# Mutating a minibinder against a halobacterial RNA ligase family protein

The surface in question spans helices, strands and loops of a 2'-5' RNA ligase family protein from Halobacteria, and it is rich in aspartate. Nothing here is measured in a laboratory: both the structures and the verdicts on each variant come from computation.

Target: MYSLNVPVPGRVRRLASDLHPQLVEFAHHPSDHTLLAKRLDASTPSDRHRVQRQVRNALGGLPPFAVRIDGIDYFANPTSGTGPVVYLTVDSPGLQDAHDRLVDELGSLPGLGGDDYVPHVTLARDGPTDAAERAASIDVESIEWTVERLEFYDAHLEEPAGEIRLPA

Starting binder, 87 residues: SRRRIRRIIYRLRRVMRPLRRRLRKRYGIRPNFPYQPPGEMEAGLRALLRGNFDPEVQALAQQALATLQELQAARAEAEAARRRRRQ

In silico complex, binder last:
């Protein structure tokens, strides 16, 4: 899967690692903690070049923006894969604006409920619903940072595939 | 239109998250406010306002209800506009 992601700082990755012992009842723990800004439909190399140009156009003039991690919640019925999915909640007007610009330029990917963008950092999935409710009650200290760049991300390779810097 | 609706959804989410957290932590309540259908969310919020919950729950529930009503109005406007274009 190809996407545009917000780089996740070491502090957030460390928080996710520190929470792992409280999430052992979940069958899956991602090896890489990502924050999706927009899923991209690009199956060929030429599609990727075209999509990257569209992304750069959509985000023209978007300044750096704040992102804040402010809690834990879960999706009982995720749109892809199986659940529940436990995640760190994200509060960012700037990220919402970036996503809206990308949707305006590239459209939503095909699927029901395409307007339901919920920015999040997945912690674990596929466990008891009672465990997800307990996880949602865990207090986490707020972490806030400024996003100065976005990354093209190849989920198959689990690595960045280019970047966009946001003008100061 | 579509951008406006998304911003209202974002604002609703920002109110609903602390409301759900306080209900869980202070009252042991597992809130089941599905985003769809909107009538169930509205009924749940009104039930909270009729209950004997602390002032913070009441303030958040009132704010969530007002934002939900704004969302419903914005969706109705967008639907009406689409119908006028199709004639």
């Amino acid at each position: 899967m190809y996407s545009l992601n917000v780089p996740v700082p070491g502090r957030v990755r460390r928080l996710a690692s520190d929470l792992h012992p409280q999430l052992v009842e979940f069958a899956h723990h991602p090896s890489d903690h990502t924050l999706l800004a927009k899923r991209l439909d690009a199956s060929t190399p030429s599609d990727r070049h075209r999509v990257q140009r569209q992304v750069r156009n959509a985000l023209g003039g978007l300044p750096p923006f704040a992102v804040r991690i402010d809690g834990i919640d879960y999706f009982a019925n995720p749109t892809s894969g199986t659940g529940p999915v436990v995640y760190l909640t994200v509060d960012s007007p700037g990220l919402q604006d970036a996503h809206d610009r990308l949707v305006d330029e590239l459209g939503s990917l095909p699927g029901l409920g395409g307007d339901d963008y919920v920015p999040h950092v997945t912690l674990a999935r596929d466990g008891p619903t009672d465990a997800a409710e307990r996880a949602a009650s865990i207090d986490v200290e707020s972490i806030e940072w400024t996003v100065e760049r976005l990354e093209f991300y190849d989920a198959h390779l689990e690595e960045p595939a280019g970047e966009i810097r946001l003008p100061a | 239109s579509r951008r406006r609706i998304r911003r209202i959804i974002y604002r609703l989410r920002r109110v609903m998250r602390p409301l759900r957290r306080r209900l869980r932590k202070r009252y042991g309540i597992r809130p089941n406010f599905p985003y769809q259908p909107p009538g169930e969310m509205e009924a749940g919020l009104r039930a909270l306002l009729r209950g004997n919950f602390d002032p913070e729950v009441q303030a958040l529930a009132q704010q969530a209800l007002a934002t939900l009503q704004e969302l419903q109005a914005a969706r109705a406007e967008a639907e009406a506009a689409r119908r006028r274009r199709r004639q």

Mutated residues are always the binder's. The starting design is the first running best, and it cannot be placed reliably on the target.

## Tryptophan in place of Tyr10, methionine in place of Arg30

Q: Tyr10 lies in the first helix and Arg30 in a loop, neither with known partners. What do more hydrophobic side chains do?

A: The variant is a poorer predicted binder and is dropped. Its placement stays uncertain, so contacts cannot explain why.

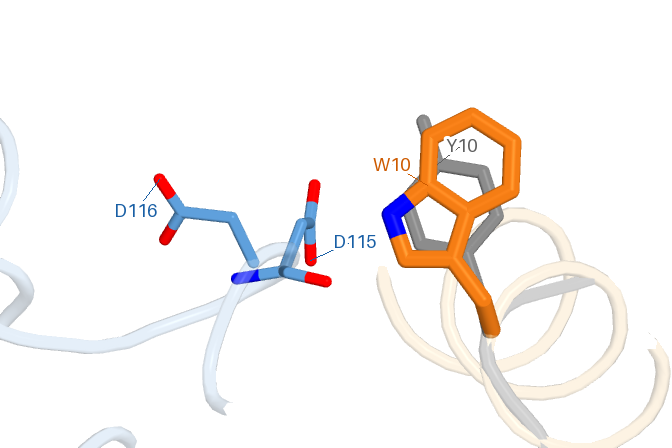
Tryptophan in place of Tyr10 near target Asp115 and Asp116, with the old binder laid onto the new pose; close-ups show old side chains gray, new ones orange and target residues blue. Dashes in these pictures mark polar contacts in a single prediction; the text follows the consensus of the predictions, so the two can differ.

## Methionine in place of Arg7, isoleucine in place of Arg17

Q: Neither of these first-helix arginines has an established contact. Does removing their charges matter?

A: Predicted binding is about the same, and the pose remains unsettled. The starting design stays.

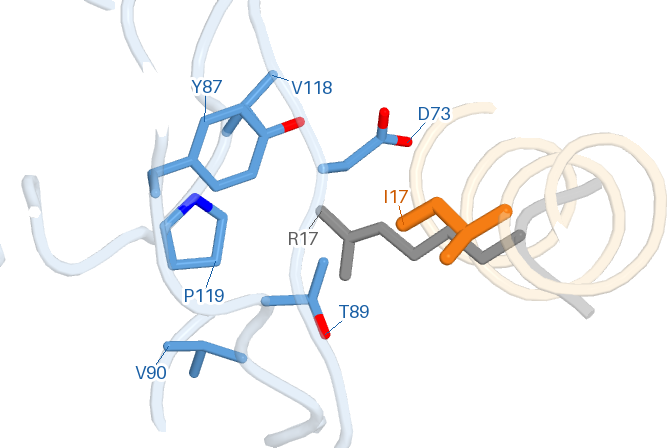
Isoleucine in place of Arg17, with target Asp73, Tyr87 and Thr89.

## Proline in place of Arg30, glutamate in place of Asn32

Q: Both loop residues lack known partners. What comes of a stiffer, more acidic loop?

A: A poorer predicted binder results, again without a dependable pose. Added negative charge may suit this acidic target badly, but proline could equally be responsible.

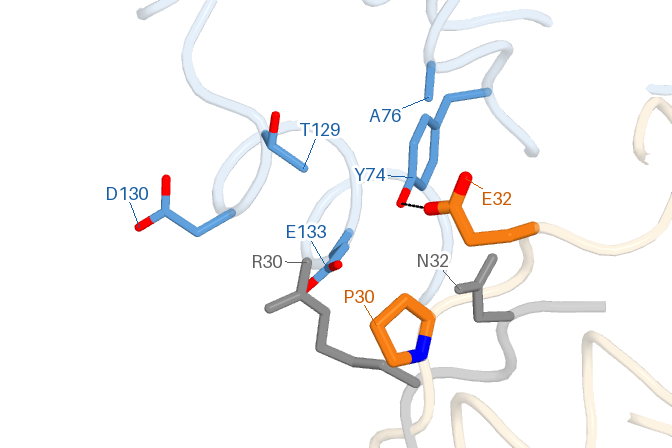
Proline in place of Arg30 and glutamate in place of Asn32, with target Tyr74, Asp130 and Glu133.

## Tyrosine in place of Arg2, glutamate in place of Lys25

Q: These residues sit toward opposite ends of the first helix, their contacts unknown. What if one charge is removed and the other reversed?

A: This variant is a poorer predicted binder. It has no trustworthy placement, so weaker electrostatic attraction is only a guess.

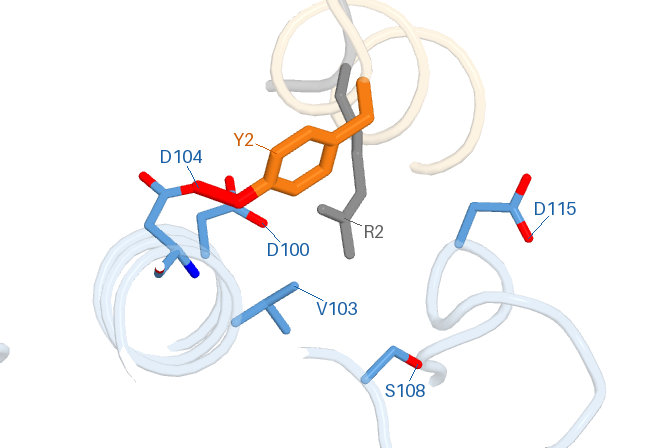
Tyrosine in place of Arg2, with target Asp100, Asp104 and Asp115.

## Phenylalanine in place of Tyr10, lysine in place of Arg21

Q: Neither helix residue has a defined partner. What happens when one loses a hydroxyl and the other swaps its basic group?

A: Conservative as they are, the mutations give a poorer predicted binder. No reliable interface is available to explain it.

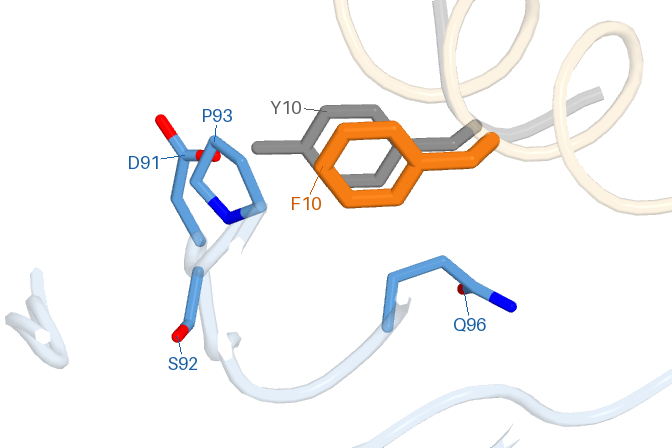
Phenylalanine in place of Tyr10, with target Asp91, Ser92, Pro93 and Gln96.

## Glutamate in place of Arg4, asparagine in place of Arg13

Q: These helix arginines have no assigned contacts either. How does a less positive helix fare?

A: It makes a poorer predicted binder, still with no settled pose. The starting design remains the running best.

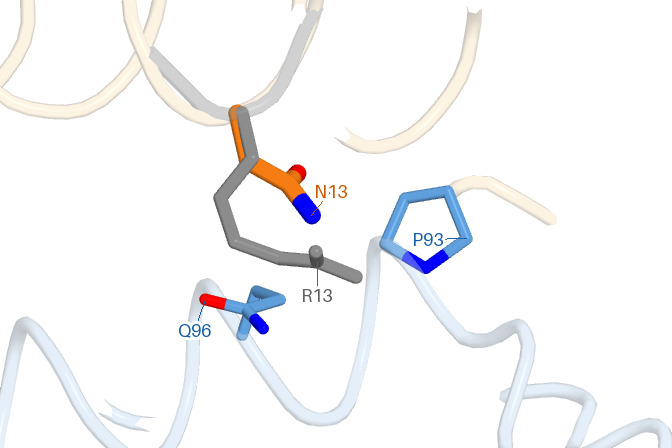
Asparagine in place of Arg13 near target Pro93 and Gln96, with the old binder laid onto the new pose.

## Phenylalanine in place of Arg17, arginine in place of Tyr35

Q: Neither Arg17 in the helix nor Tyr35 in a loop has known partners. What if the charge and the aromatic ring trade places?

A: The variant is a far better predicted binder and becomes the running best. A credible pose emerges, with Phe17 resting on target strand residues Gly71, Asp73 and Thr89, while Arg35 holds no consistent contact. Glycine's lack of a side chain plausibly leaves room for a flat ring, though neither mutation is tested alone.

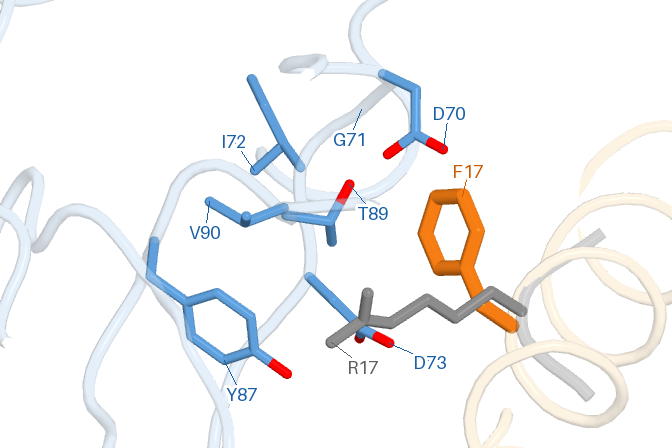
Phenylalanine in place of Arg17, with target Gly71, Asp73 and Thr89.

## Glutamine in place of Arg30, leucine in place of Pro34

Q: In the binder's loop, Arg30 forms a salt bridge with target Asp130, while Pro34 has no lasting partner. What does replacing both do?

A: The result is a poorer predicted binder, and it is discarded. Gln30 lies against target Glu133, Leu34 finds no regular partner, and Arg35 gains a hydrogen bond to the backbone of target Tyr74. Losing proline's rigidity may matter, but the contacts do not settle it.

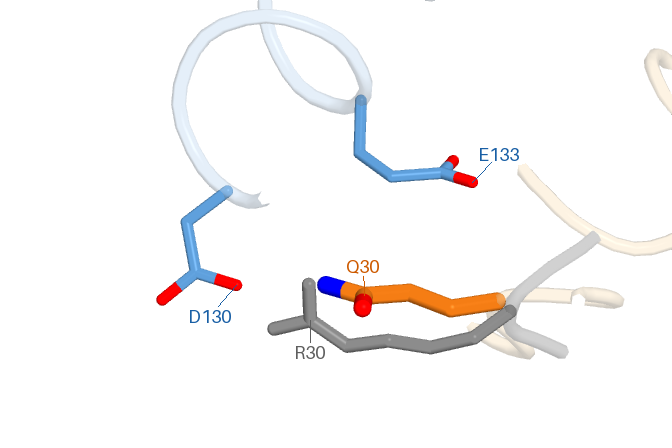
Glutamine in place of Arg30, with target Asp130 and Glu133.

## Leucine in place of Ile5, lysine in place of Arg35

Q: Ile5 in the helix only grazes target Asp115, and Arg35 has no stable contact. How much do similar replacements change?

A: This is a far poorer predicted binder, and its placement becomes uncertain. The sparse earlier contacts do not account for such a loss.

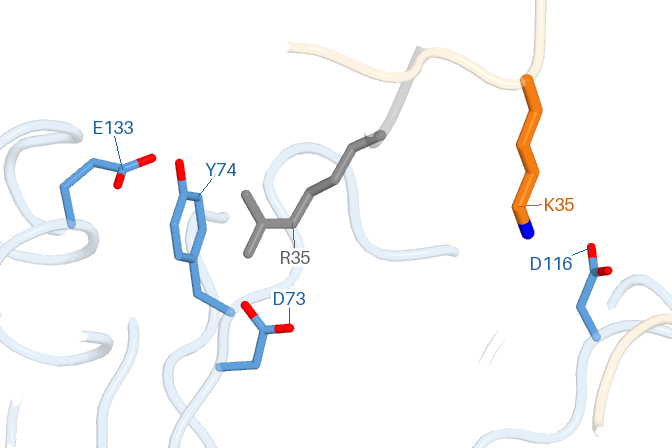
Lysine in place of Arg35 near target Tyr74 and Asp116, with the variant laid onto the earlier design's pose.

## Asparagine in place of Arg3, phenylalanine in place of Arg24

Q: Arg3 leans on target Asp100 and pairs with Asp104; Arg24 pairs with target Glu133 and touches Ala136. What do neutral residues offer at these helix positions?

A: They yield a poorer predicted binder. Asn3 still touches Asp100 and hydrogen-bonds to Asp104, while Phe24 lies against target Ser137. Both salt bridges go, as does the one from binder Arg6 to Asp104, suggesting that neutral contacts compensate poorly here.

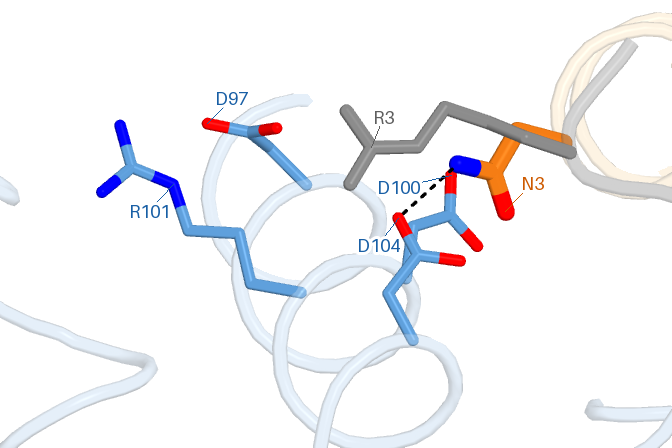
Asparagine in place of Arg3, with target Asp100 and Asp104.

## Histidine in place of Arg14, leucine in place of Phe17

Q: Arg14 bridges target Asp70 and Asp91, close to the like charge of target Arg68. Phe17 covers target Gly71, Asp73 and Thr89. What do smaller side chains do mid-helix?

A: The variant is a far poorer predicted binder, with no dependable pose. Histidine is shorter and mostly neutral, and leucine lacks a flat face, so either could weaken the hold on the strands.

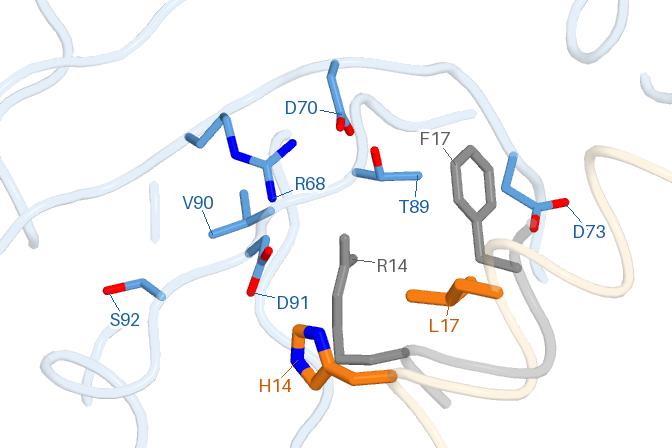
Histidine in place of Arg14 and leucine in place of Phe17, with target Asp70, Asp73, Thr89 and Asp91.

## Asparagine in place of Arg13, glutamine in place of Arg30

Q: Arg13 pairs with target Asp116 and touches Val118, while Arg30 pairs with target Asp130. What follows when both become amides?

A: A far better predicted binder follows, and it takes over as the running best. Asn13 just brushes target Tyr117 and Val118, and Gln30 rests on Glu133. Elsewhere, binder Arg2 gains a salt bridge to Asp115, Arg14 hydrogen-bonds to the Val90 backbone, and Lys25 settles against Ser137.

The helix may seat better with these arginines gone. Each mutation appeared earlier in a losing pair, so context evidently matters and neither earns sole credit.

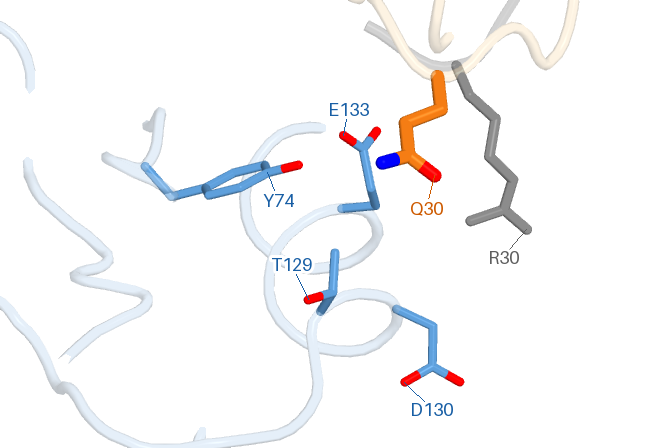
Glutamine in place of Arg30, with target Asp130 and Glu133.

## Glutamate in place of Arg6, methionine in place of Arg21

Q: Arg6 bridges target Asp100 and Asp104 and touches Val103 and Asp115; farther along the helix, Arg21 pairs with target Asp139. How do an acid and a hydrophobic residue compare?

A: Together they make a far poorer predicted binder that can no longer be placed reliably. Glutamate is probably repelled by the aspartates, and methionine cannot form a salt bridge.

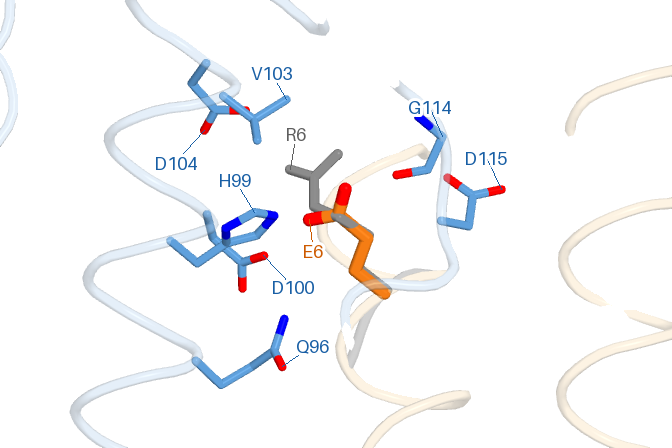
Glutamate in place of Arg6 near target Asp100, Asp104 and Asp115, with the variant laid onto the earlier design's pose.

## Leucine in place of Ile5, lysine in place of Arg21

Q: Ile5 skims target Asp115, and Arg21 pairs with target Asp139. What happens when shape changes but charge does not?

A: The variant is a far poorer predicted binder. Leu5 still skims Asp115, and Lys21 keeps the salt bridge while adding hydrogen bonds to the backbone of target Ala136 and Ile138. Binder Arg6 gains packing against Asp100, but Arg14 loses its bond to Val90. These shifts hardly explain so large a drop.

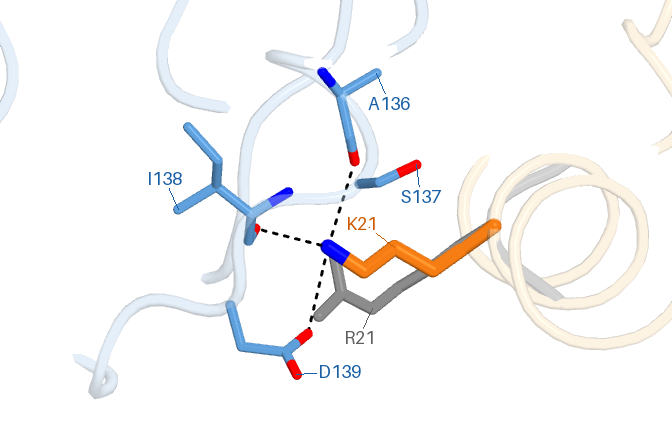
Lysine in place of Arg21, with target Ala136, Ile138 and Asp139.

## Threonine in place of Arg3, glutamine in place of Lys25

Q: Arg3 touches target Asp100 and pairs with Asp104. Lys25 lies against target Ser137, hydrogen-bonds to its backbone and pairs with Asp139. What do uncharged polar residues do here?

A: Out comes a far poorer predicted binder, its pose uncertain. Removing salt bridges near both ends of the helix is a likely cause, and the running best stands.

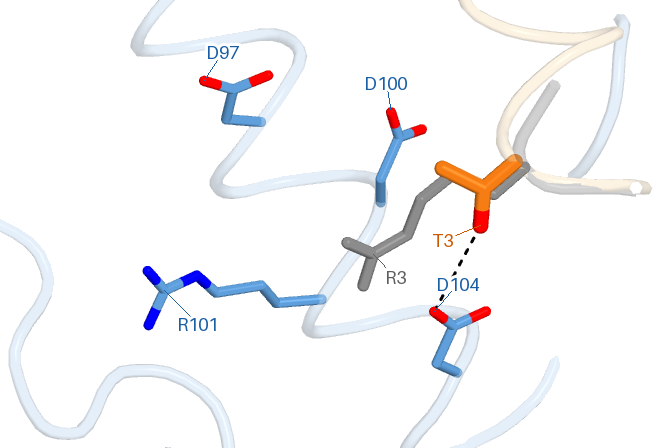
Threonine in place of Arg3, with target Asp100 and Asp104.

## The overall best design

The best design carries Asn13, Phe17, Gln30 and Arg35. It is a far better predicted binder than the start, with a confidently modelled interface.

Final binder: SRRRIRRIIYRLNRVMFPLRRRLRKRYGIQPNFPRQPPGEMEAGLRALLRGNFDPEVQALAQQALATLQELQAARAEAEAARRRRRQ

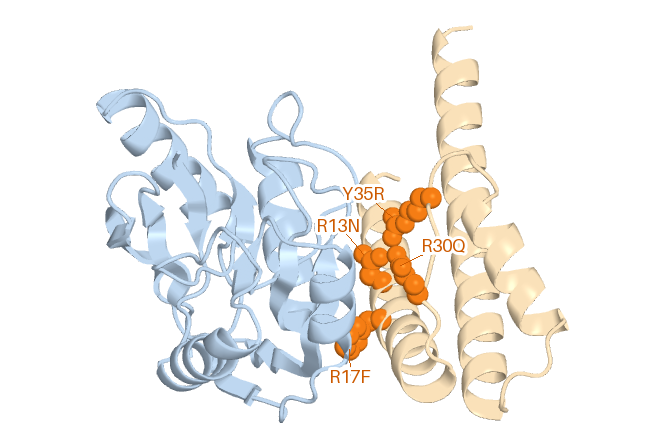
The final complex, with the target pale blue, the binder pale orange and side chains that differ from the start as orange spheres.

## What this target wants from a binder

The predictions favor a helix that lays long, positive side chains along the target's acidic surface. Binder Arg2, Arg3 and Arg6 serve the cluster of Asp100, Asp104 and Asp115, and Arg14 bridges Asp70 and Asp91. Arg20, Arg21, Arg24 and Lys25 cover Asp73, Glu133 and Asp139, while loop residue Arg35 now reaches Asp116.

Between these charges, the predictions favor aromatic rings: Phe17 over target Gly71 and Thr89, and Tyr10, which lies against Pro93 and Gln96 and hydrogen-bonds to Asp91 and the Ser92 backbone. Not every salt bridge is needed, since neutral amides at binder positions 13 and 30 do better together than arginines.

The modelled results argue against adding acidic residues, neutralizing positions 3, 6, 14, 21, 24 or 25, and assuming that conservative swaps such as leucine in place of Ile5 are harmless. Because every mutation comes paired with another, these preferences are inferences about each position.